Engineer: The target is 4-carboxymuconolactone decarboxylase, a bacterial protein.
Target sequence: MPIEGFEAGLKVRREVLGDEYVDRAFEGVTDFDREFQEFVTATAWGQVWTRDGLSRRDRSLLNLGMLAALGKSTELATHIRAGLGNGVTPDEISEVFRQVFIYCGAPAARAARRIAKQVLRDQGVDA
Starting antibody, VH and VL: VH: QVQLKESGPGLVAPSQSLSITCTVSGFSLTSYGVNWVRQPPGKGLEWLGMIYKSGDTHYNSALKSRLSISKDNSKSQVFLKMNSLHTDDTARYYCARHNNARLDYWGQGTTLTVSS VL: DIQMTQSPASLSASVGETVTITCRASGNGGGPIAWYQQKQGKSPQLLVYYVSQLADGVPSRFSGSGSGTQYSLKINSLQPEDFGSYYCQHFDLGLLTFGGGTKLEIK

Modelled complex:
């Protein structure tokens, strides 16, 4: 039985993260995590990211701050690339990490900047 | 004032090699990378490759085996070499400054004709 | 490798009209998008970078938008100097890809 919002969530997830990234996420699914992946797609992407209260660009900026503060290196790298594709600029990413430094501490901000430097270089920034 | 200017042989026979020089002014090759782009007559833009400010190079995968890009920072010159030329390599060749994922300044281009 | 599918390949429009050119990124979309204008017999010129940022000196009637895999260049109230060819560009992992181009002609 499809979870409410799954189809809308899948569409938005592909638009934000890219088709190949989403395809790989579902290729790795087993019985252990199938319901979790479907739930994440239906709720995060189908019921939050679809809302017009914040733009996709603003949601990307917000996510960078939270992921940096929580130290989620893999997800941060993914969402930096996605943010650049959503019209976020490298200067805005730097501003997010300034905010993280002030409210969450220097170690979190430093780690986030190191991850961003690698992703930005792959995207031709400061290259 | 930022400028780039391409200089090449104009006409080359098939199977020979191409060497084009991009001379830059108004900026340092230690601060910006350079891309090479070509455009066959009446057709679109095709990226050939680039050299980063660090000297690292990247190439169009379809052409990689025939391309070499190098530079001389002190002479403000970037070099494109292409081996085993075909008539399909006939195009206008541009160099363009790489500035944070975009090509903000372009040379006027130089035409290469590959013909026997 | 990412491919950029640009449409339409050609477009006829009148001065004063608004036109939209689109690019679709295949594979792992995302990353920065730029747009270039090339007038007949001239070198390309940068119009837009980072999806929506106007390059210096570009009139505000140009705008870029999009996210993920779908991107657009919009030209409001076309002027005579806007006719020419347009190309989108993506950069990822050291590789630069142009769209196939759109030729914008006067009707």
């Amino acid at each position: 039985m499809p979870i409410e919002g799954f189809e809308a969530g899948l569409k938005v997830r592909r638009e934000v993260l890219g088709d190949e990234y989403v395809d790989r996420a579902f290729e790795g699914v087993t019985d252990f995590d199938r319901e979790f992946q479907e739930f994440v797609t239906a709720t995060a992407w189908g019921q939050v990211w679809t809302r017009d209260g914040l733009s996709r660009r603003d949601r990307s900026l917000l996510n960078l701050g939270m992921l940096a503060a929580l130290g989620k290196s893999t997800e941060l790298a993914t969402h930096i690339r996605a943010g650049l594709g959503n019209g976020v600029t490298p200067d805005e990413i730097s501003e997010v990490f300034r905010q993280v430094f002030i409210y969450c501490g220097a170690p979190a901000a430093r780690a986030a900047r190191r991850i961003a430097k690698q992703v930005l270089r792959d995207q031709g920034v400061d290259a | 004032q930022v400028q780039l200017k391409e200089s090449g042989p104009g006409l080359v026979a098939p199977s020979q090699s191409l060497s084009i020089t991009c001379t830059v002014s108004g900026f340092s090759l230690t601060s910006y990378g350079v891309n090479w782009v070509r455009q066959p007559p009446g057709k679109g833009l095709e990226w050939l490759g680039m050299i980063y400010k660090s000297g690292d190079t990247h190439y169009n995968s379809a052409l990689k085996s025939r391309l070499s890009i190098s530079k001389d920072n002190s002479k403000s010159q970037v070099f494109l070499k292409m081996n085993s030329l075909h008539t399909d390599d006939t195009a206008r060749y541009y160099c363009a400054r790489h500035n944070n994922a975009r090509l903000d300044y372009w040379g006027q281009g130089t035409t290469l004709t590959v013909s026997s | 490798d990412i491919q950029m599918t640009q449409s339409p390949a050609s477009l006829s429009a009148s001065v004063g009209e608004t036109v939209t050119i689109t690019c679709r990124a295949s594979g792992n979309g995302g990353g920065p998008i730029a747009w270039y204008q090339q007038k007949q017999g001239k070198s390309p010129q940068l119009l837009v970078y980072y999806v929506s940022q106007l390059a210096d000196g570009v009139p505000s009637r140009f705008s870029g938008s999009g996210s993920g895999t779908q991107y657009s260049l919009k030209i409001n109230s076309l002027q005579p100097e806007d006719f020419g060819s347009y190309y989108c560009q993506h950069f990822d992992l050291g590789l630069l890809t142009f769209g196939g181009g759109t030729k914008l002609e006067i009707k």
Nobody has measured binding here; every structure and effect we discuss comes from a structure prediction model.

Engineer: Numbering runs sequentially along each chain. The first variant makes two VL replacements: V51->A in CDR-L2 and D92->N in CDR-L3. In the parent, V51 packs against the target's G87, and D92 hydrogen-bonds to its Q123. What happens?

Analyst: The variant underperforms the parent in silico, so the parent stays. N92 keeps the hydrogen bond to Q123, while A51 makes only slight contact with G87, probably because its side chain is smaller. VH also loses contacts with the target's A127, through Y52 and K53. With two replacements made together, the loss can't be pinned on either.

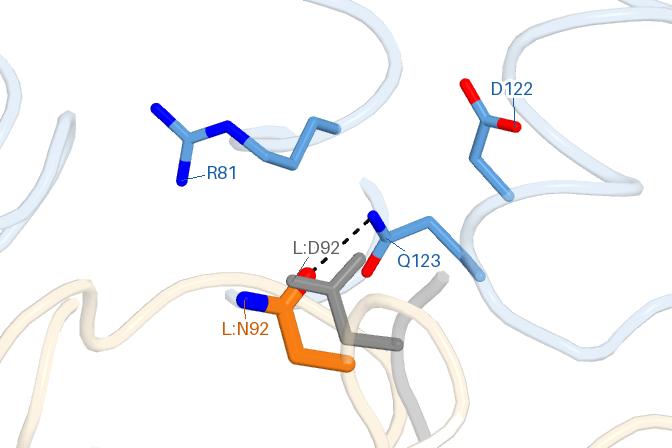
VL D92->N beside the target's R81, D122 and Q123, with the old side chain in gray, the new one in orange and target residues in blue. Throughout, dashed lines are the polar contacts of just the one model drawn; some don't hold up in repeat predictions, and the text doesn't count them.

Engineer: Next, two tyrosines go into VL: G31->Y in CDR-L1 and F91->Y in CDR-L3. G31 forms a backbone-to-backbone hydrogen bond with the target's R81, and F91 packs on Q123 and G124. Does the surface accept them?

Analyst: The model predicts a loss, and the parent is kept. Neither tyrosine is placed reliably, so there are no new contacts to interpret. One possible reason is bulk: glycine has no side chain, and tyrosine adds a large one where the backbone sits close to R81. The pair doesn't show which replacement matters more.

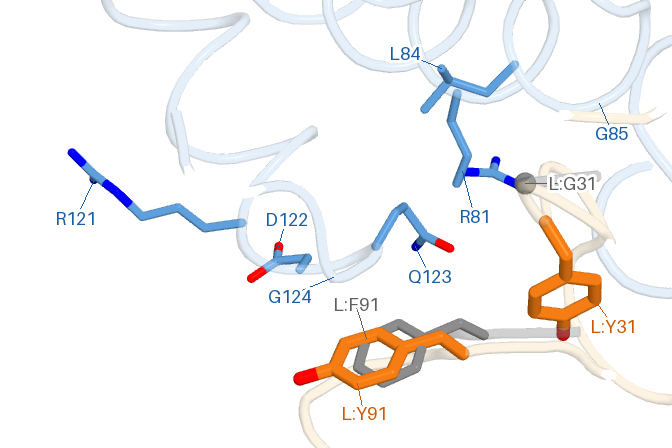
VL F91->Y and G31->Y near the target's R81, L84, G85, R121, D122, Q123 and G124.

Engineer: Now a single replacement in CDR-L2, VL Y50->Q. Y50 lies against the target's T89 and P90. Can a polar side chain take over?

Analyst: This is a large predicted loss, and the parent carries on unchanged. The model has no trustworthy position for Q50. Glutamine lacks the aromatic ring that tyrosine can lay against a proline, which may be why it is a poor substitute.

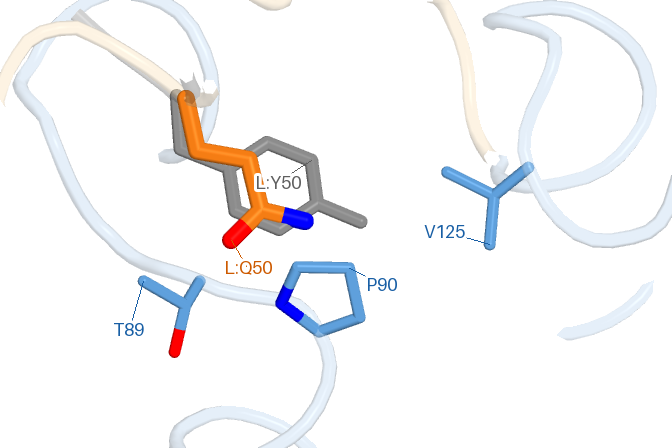
VL Y50->Q with the target's T89, P90 and V125.

Engineer: In CDR-L3, VL L93->I exchanges one greasy side chain for another of the same size. L93 packs on the target's D122 and also shares a backbone-to-backbone hydrogen bond with it. Does the shape matter?

Analyst: Hardly, by this prediction: variant and parent come out level, and the parent is retained. I93 keeps the backbone hydrogen bond but not the packing on D122, while VL P32 picks up a contact with the target's L84. The retained bond, which doesn't depend on the side chain, may explain the small effect.

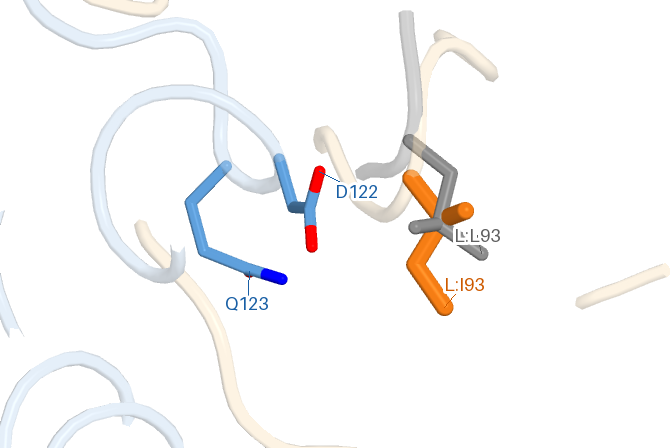
VL L93->I with the target's D122 and Q123.

Engineer: The next variant touches both chains: VH N100->P in CDR-H3 and VL G30->Q in CDR-L1. The side chain of N100 hydrogen-bonds to the backbone of the target's D126, and the residue packs on V125. G30 only grazes R81 and G85. What does the model make of it?

Analyst: It predicts a steep loss, so neither replacement is carried forward. Both new residues lack a dependable placement. Proline's side chain can't form the hydrogen bond that asparagine makes, which may contribute, but the effect of G30->Q can't be separated out.

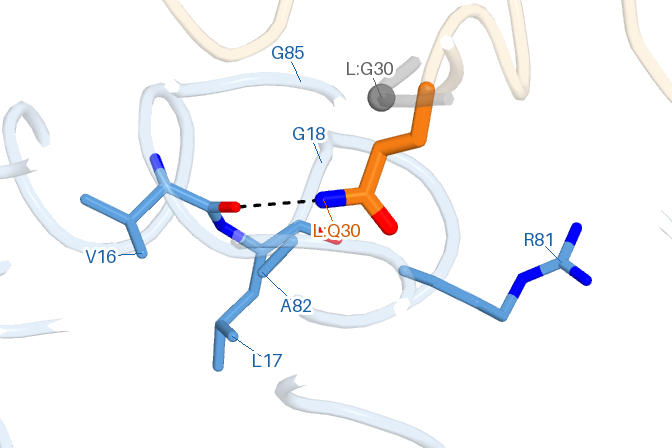
VL G30->Q with the target's V16, L17, G18, R81, A82 and G85.

Engineer: Back to VL Y50, which rests on T89 and P90. This variant is Y50->V, so the position stays hydrophobic but loses its ring. Is that enough?

Analyst: No, the variant falls far behind the parent in silico, and Y50 remains. V50 isn't positioned with any confidence. Together with the glutamine result, this suggests that greasiness alone doesn't replace the large aromatic side chain.

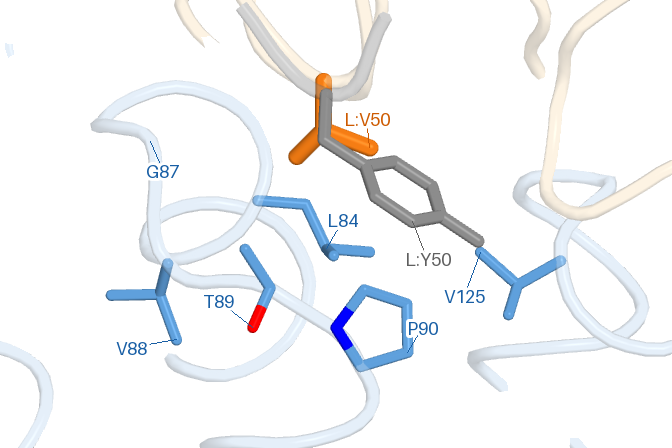
VL Y50->V with the target's L84, G87, V88, T89, P90 and V125.

Engineer: In CDR-H2, VH K53->H. K53 forms a salt bridge with the target's D126, and it packs on A127 and shares a backbone-to-backbone hydrogen bond with it. Can histidine do the same work?

Analyst: The prediction is a large loss, and the parent keeps K53. The model can't settle where H53 goes. Histidine is mostly uncharged at neutral pH, so it is probably a weaker partner for an acidic residue than lysine.

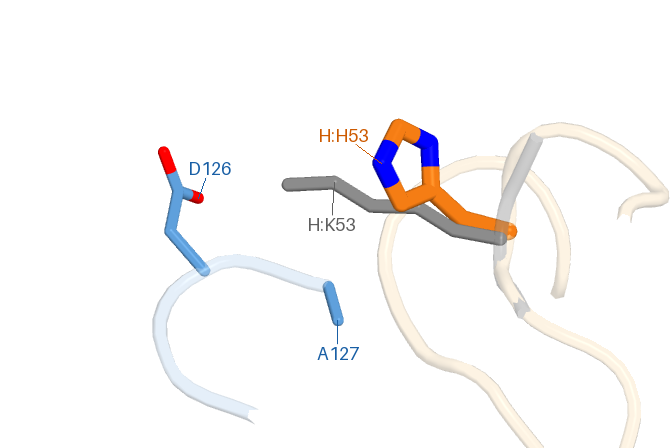
VH K53->H with the target's D126 and A127, the variant laid onto the earlier design's pose.

Engineer: Another VL pair: Y50->R in CDR-L2 and F91->W in CDR-L3. Y50 still covers T89 and P90, and F91 still packs on Q123 and G124. Where does this one land?

Analyst: Well below the parent in silico, so both replacements are dropped. Neither new side chain has a reliable pose. Arginine is long enough but charged and not aromatic, which fits the earlier failures at position 50. What tryptophan contributes remains unknown.

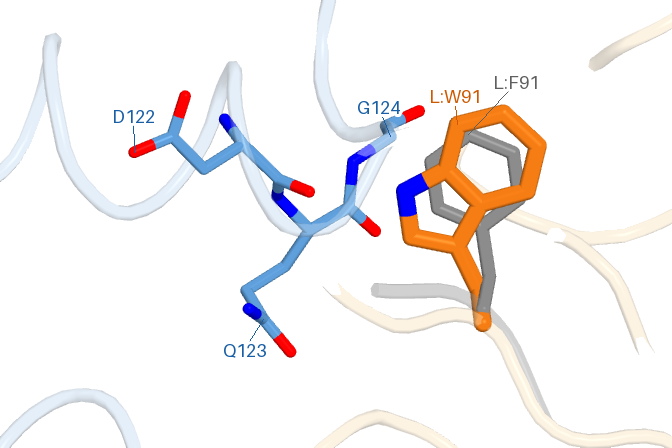
VL F91->W with the target's D122, Q123 and G124, the variant laid onto the earlier design's pose.

Engineer: VH Y52->R, in CDR-H2. Y52 packs on the target's R121 and A127. Isn't an arginine facing an arginine a risk?

Analyst: It looks like one, yet this variant outperforms the parent in silico and becomes the new parent. R52 forms a salt bridge with D126, packs on R121 and hydrogen-bonds to that residue's backbone. K53 gives up its contacts with D126 and A127, while VL gains a few, including a backbone-to-backbone hydrogen bond from G94 to D122. A likely reason is that the positive charge finds an acidic partner in D126.

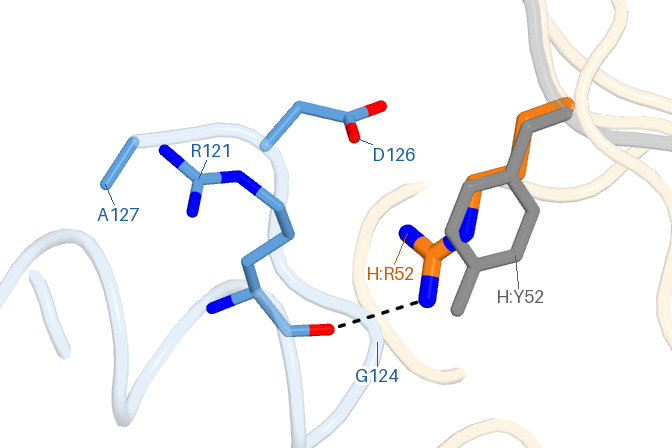
VH Y52->R with the target's R121, G124, D126 and A127.

Engineer: On that new parent, VL G31->I in CDR-L1. G31 now shares backbone-to-backbone hydrogen bonds with both R81 and G85 of the target. Does a hydrophobic side chain add anything?

Analyst: It adds packing on Q123, but the variant underperforms and the parent stands. The hydrogen bonds to R81 and G85 disappear, although VL D92 gains a salt bridge with R81. The added bulk probably keeps the backbone from sitting as close as glycine allows.

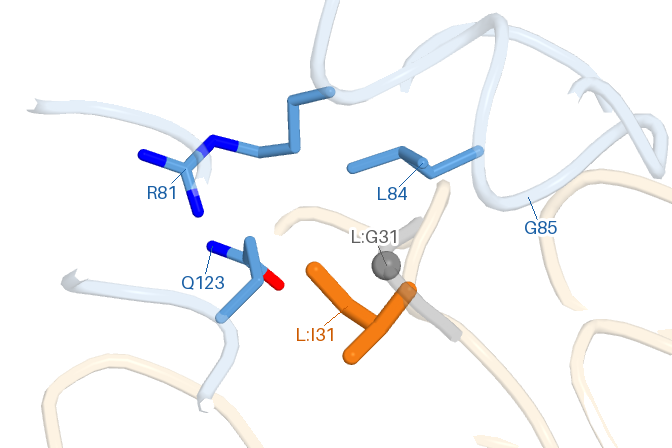
VL G31->I with the target's R81, L84, G85 and Q123.

Engineer: VH S54->D, again in CDR-H2. S54 has no steady contact with the target. Does a negative charge find a use here?

Analyst: It does: the model predicts a gain, and D54 joins the parent. The new side chain forms a salt bridge with the target's R121, and VL N28 now packs on R81. Opposite charges meeting at R121 are the probable cause.

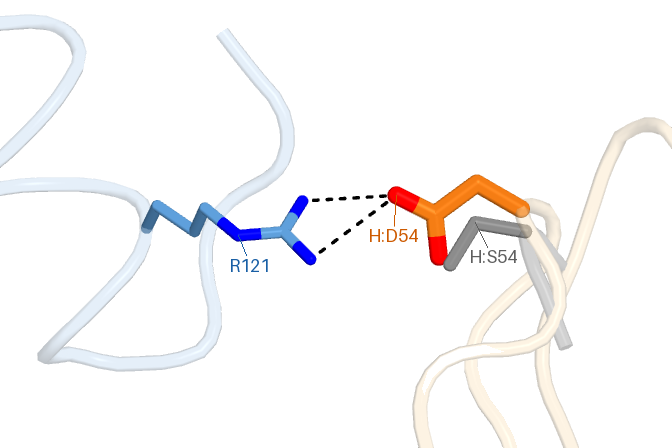
VH S54->D with the target's R121.

Engineer: Then two VH replacements: D54->N, which removes that charge, and H98->F in CDR-H3. D54 holds its salt bridge with R121, and the side chain of H98 hydrogen-bonds to the backbone of G124. What is the result?

Analyst: A predicted loss, which leaves the parent in place. N54 has no steady contact, and F98 packs on G124 instead of hydrogen-bonding to it. R52 also loses its contacts with R121, while K53 regains a salt bridge with D126. Losing the charge at 54 is a plausible factor, but H98->F may share the blame.

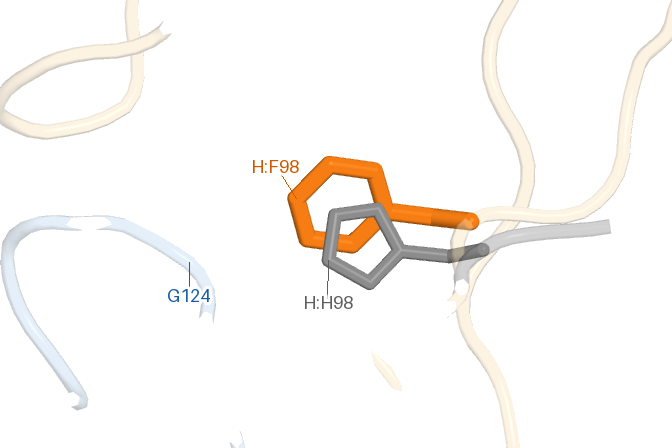
VH H98->F with the target's G124.

Engineer: VH D54->S comes next, paired with A101->G in CDR-H3. D54 is still bridged to R121. A101 packs on G124 and shares a backbone-to-backbone hydrogen bond with it. How does the pair fare?

Analyst: Far worse than the parent in silico, so both are discarded. S54 has no steady contact, and G101 keeps the backbone hydrogen bond but loses the packing. Contacts from K53, VL N28 and VL P32 go too. Serine can't replace aspartate's charge, though the size of the drop can't be assigned to either replacement.

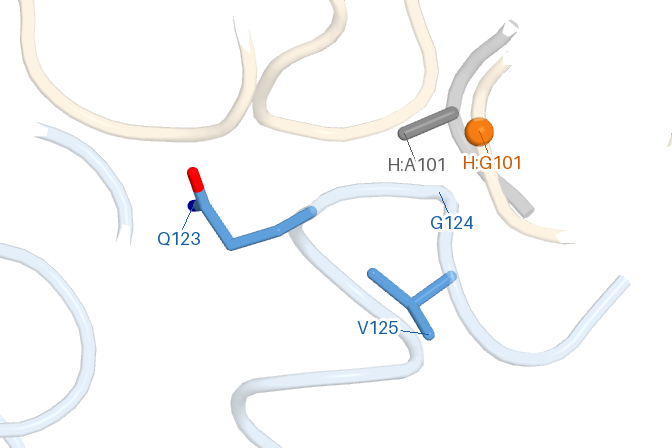
VH A101->G with the target's Q123, G124 and V125.

Engineer: Two replacements in CDR-L3: VL F91->V and G94->S. F91 packs on the target's D122, Q123 and G124, and G94 shares a backbone-to-backbone hydrogen bond with D122. Does the smaller side chain at 91 cost contact?

Analyst: It gives up D122 but still packs on Q123 and G124, and the variant outperforms the parent, so both replacements go forward. S94 keeps the bond to D122, and its side chain adds one to the backbone of R121. VH N100 gains a backbone hydrogen bond to D126, while K53 and L93 lose some packing. Serine's added polar group is a reasonable explanation, but the pair leaves the credit shared.

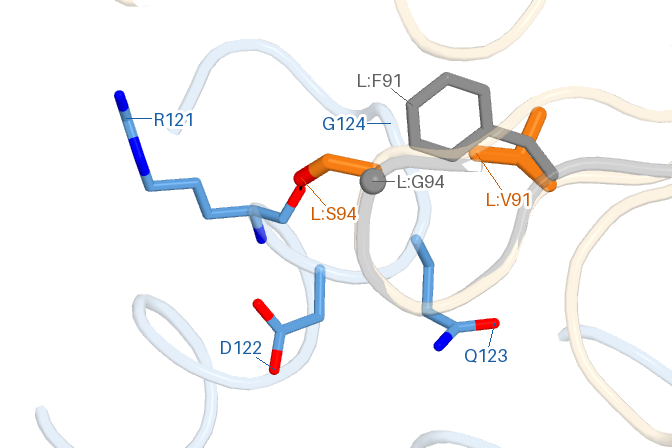
VL F91->V and G94->S with the target's R121, D122, Q123 and G124.

Engineer: VL D92->T, also in CDR-L3. D92 hydrogen-bonds to Q123. Is its charge needed?

Analyst: Apparently not: the prediction shows no real change, and the parent is kept. T92 makes the same hydrogen bond, which probably explains the tie. In VH, K53 gains packing on D126, while N100 loses its backbone hydrogen bond there and A101 its packing on G124.

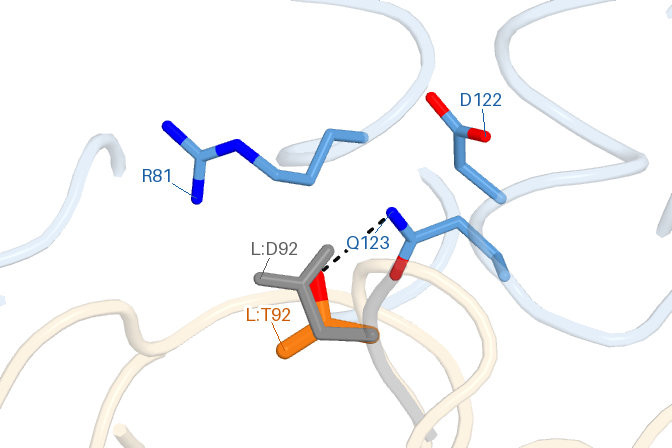
VL D92->T with the target's R81, D122 and Q123.

Engineer: And VH R52->N, a shorter, uncharged side chain in CDR-H2. R52 packs on R121 and hydrogen-bonds to its backbone, despite the like charges. Does asparagine hold on?

Analyst: It doesn't, and the variant underperforms in silico; R52 stays. N52 has no steady contact, and both D54 and D56 lose their salt bridges with R121. K53 regains its salt bridge with D126, which evidently doesn't compensate. Asparagine is probably too short to replace arginine here.

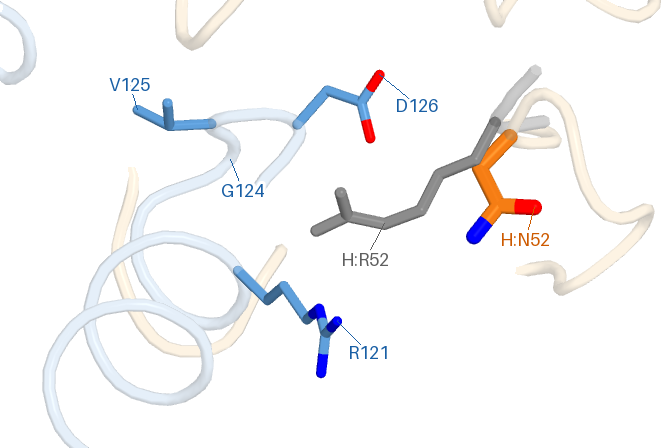
VH R52->N with the target's R121, G124, V125 and D126.

Engineer: So which design comes out on top?

Analyst: The parent carrying VH Y52->R and S54->D with VL F91->V and G94->S. It is predicted to be far better than the start, with moderate confidence in its interface.
Final design, VH and VL: VH: QVQLKESGPGLVAPSQSLSITCTVSGFSLTSYGVNWVRQPPGKGLEWLGMIRKDGDTHYNSALKSRLSISKDNSKSQVFLKMNSLHTDDTARYYCARHNNARLDYWGQGTTLTVSS VL: DIQMTQSPASLSASVGETVTITCRASGNGGGPIAWYQQKQGKSPQLLVYYVSQLADGVPSRFSGSGSGTQYSLKINSLQPEDFGSYYCQHVDLSLLTFGGGTKLEIK

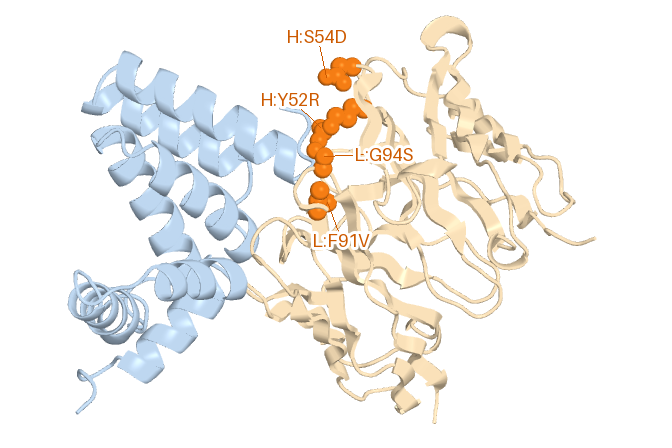
The whole final complex, target in pale blue and binder in pale orange, with the side chains that differ from the start as orange spheres.

Engineer: What does this target want from a binder?

Analyst: The predictions favor charge complementarity in CDR-H2. At VH 52, a long, positive arginine reaches R121 and does better than tyrosine or asparagine. At 54, aspartate pairs with R121; serine does worse there, and asparagine, tried only alongside H98->F, looks no better. D56 also bridges R121 but is never varied. Keep K53 rather than histidine, even though its contacts shift between variants.

In VL, position 50 wants tyrosine against T89 and P90: glutamine and valine both fail badly, as does arginine in a pair. Position 31 favors glycine, whose backbone bonds to R81 and G85; avoid bulk there. At 91, compact valine is accepted alongside serine at 94, while tyrosine and tryptophan appear only in losing pairs. Position 92 needs a hydrogen-bonding side chain for Q123 more than a charge, and 93 tolerates leucine or isoleucine.

In CDR-H3, the predictions favor leaving N100, H98 and A101 alone, since they hold the stretch from G124 to D126. That advice is tentative, because each was changed only together with another residue.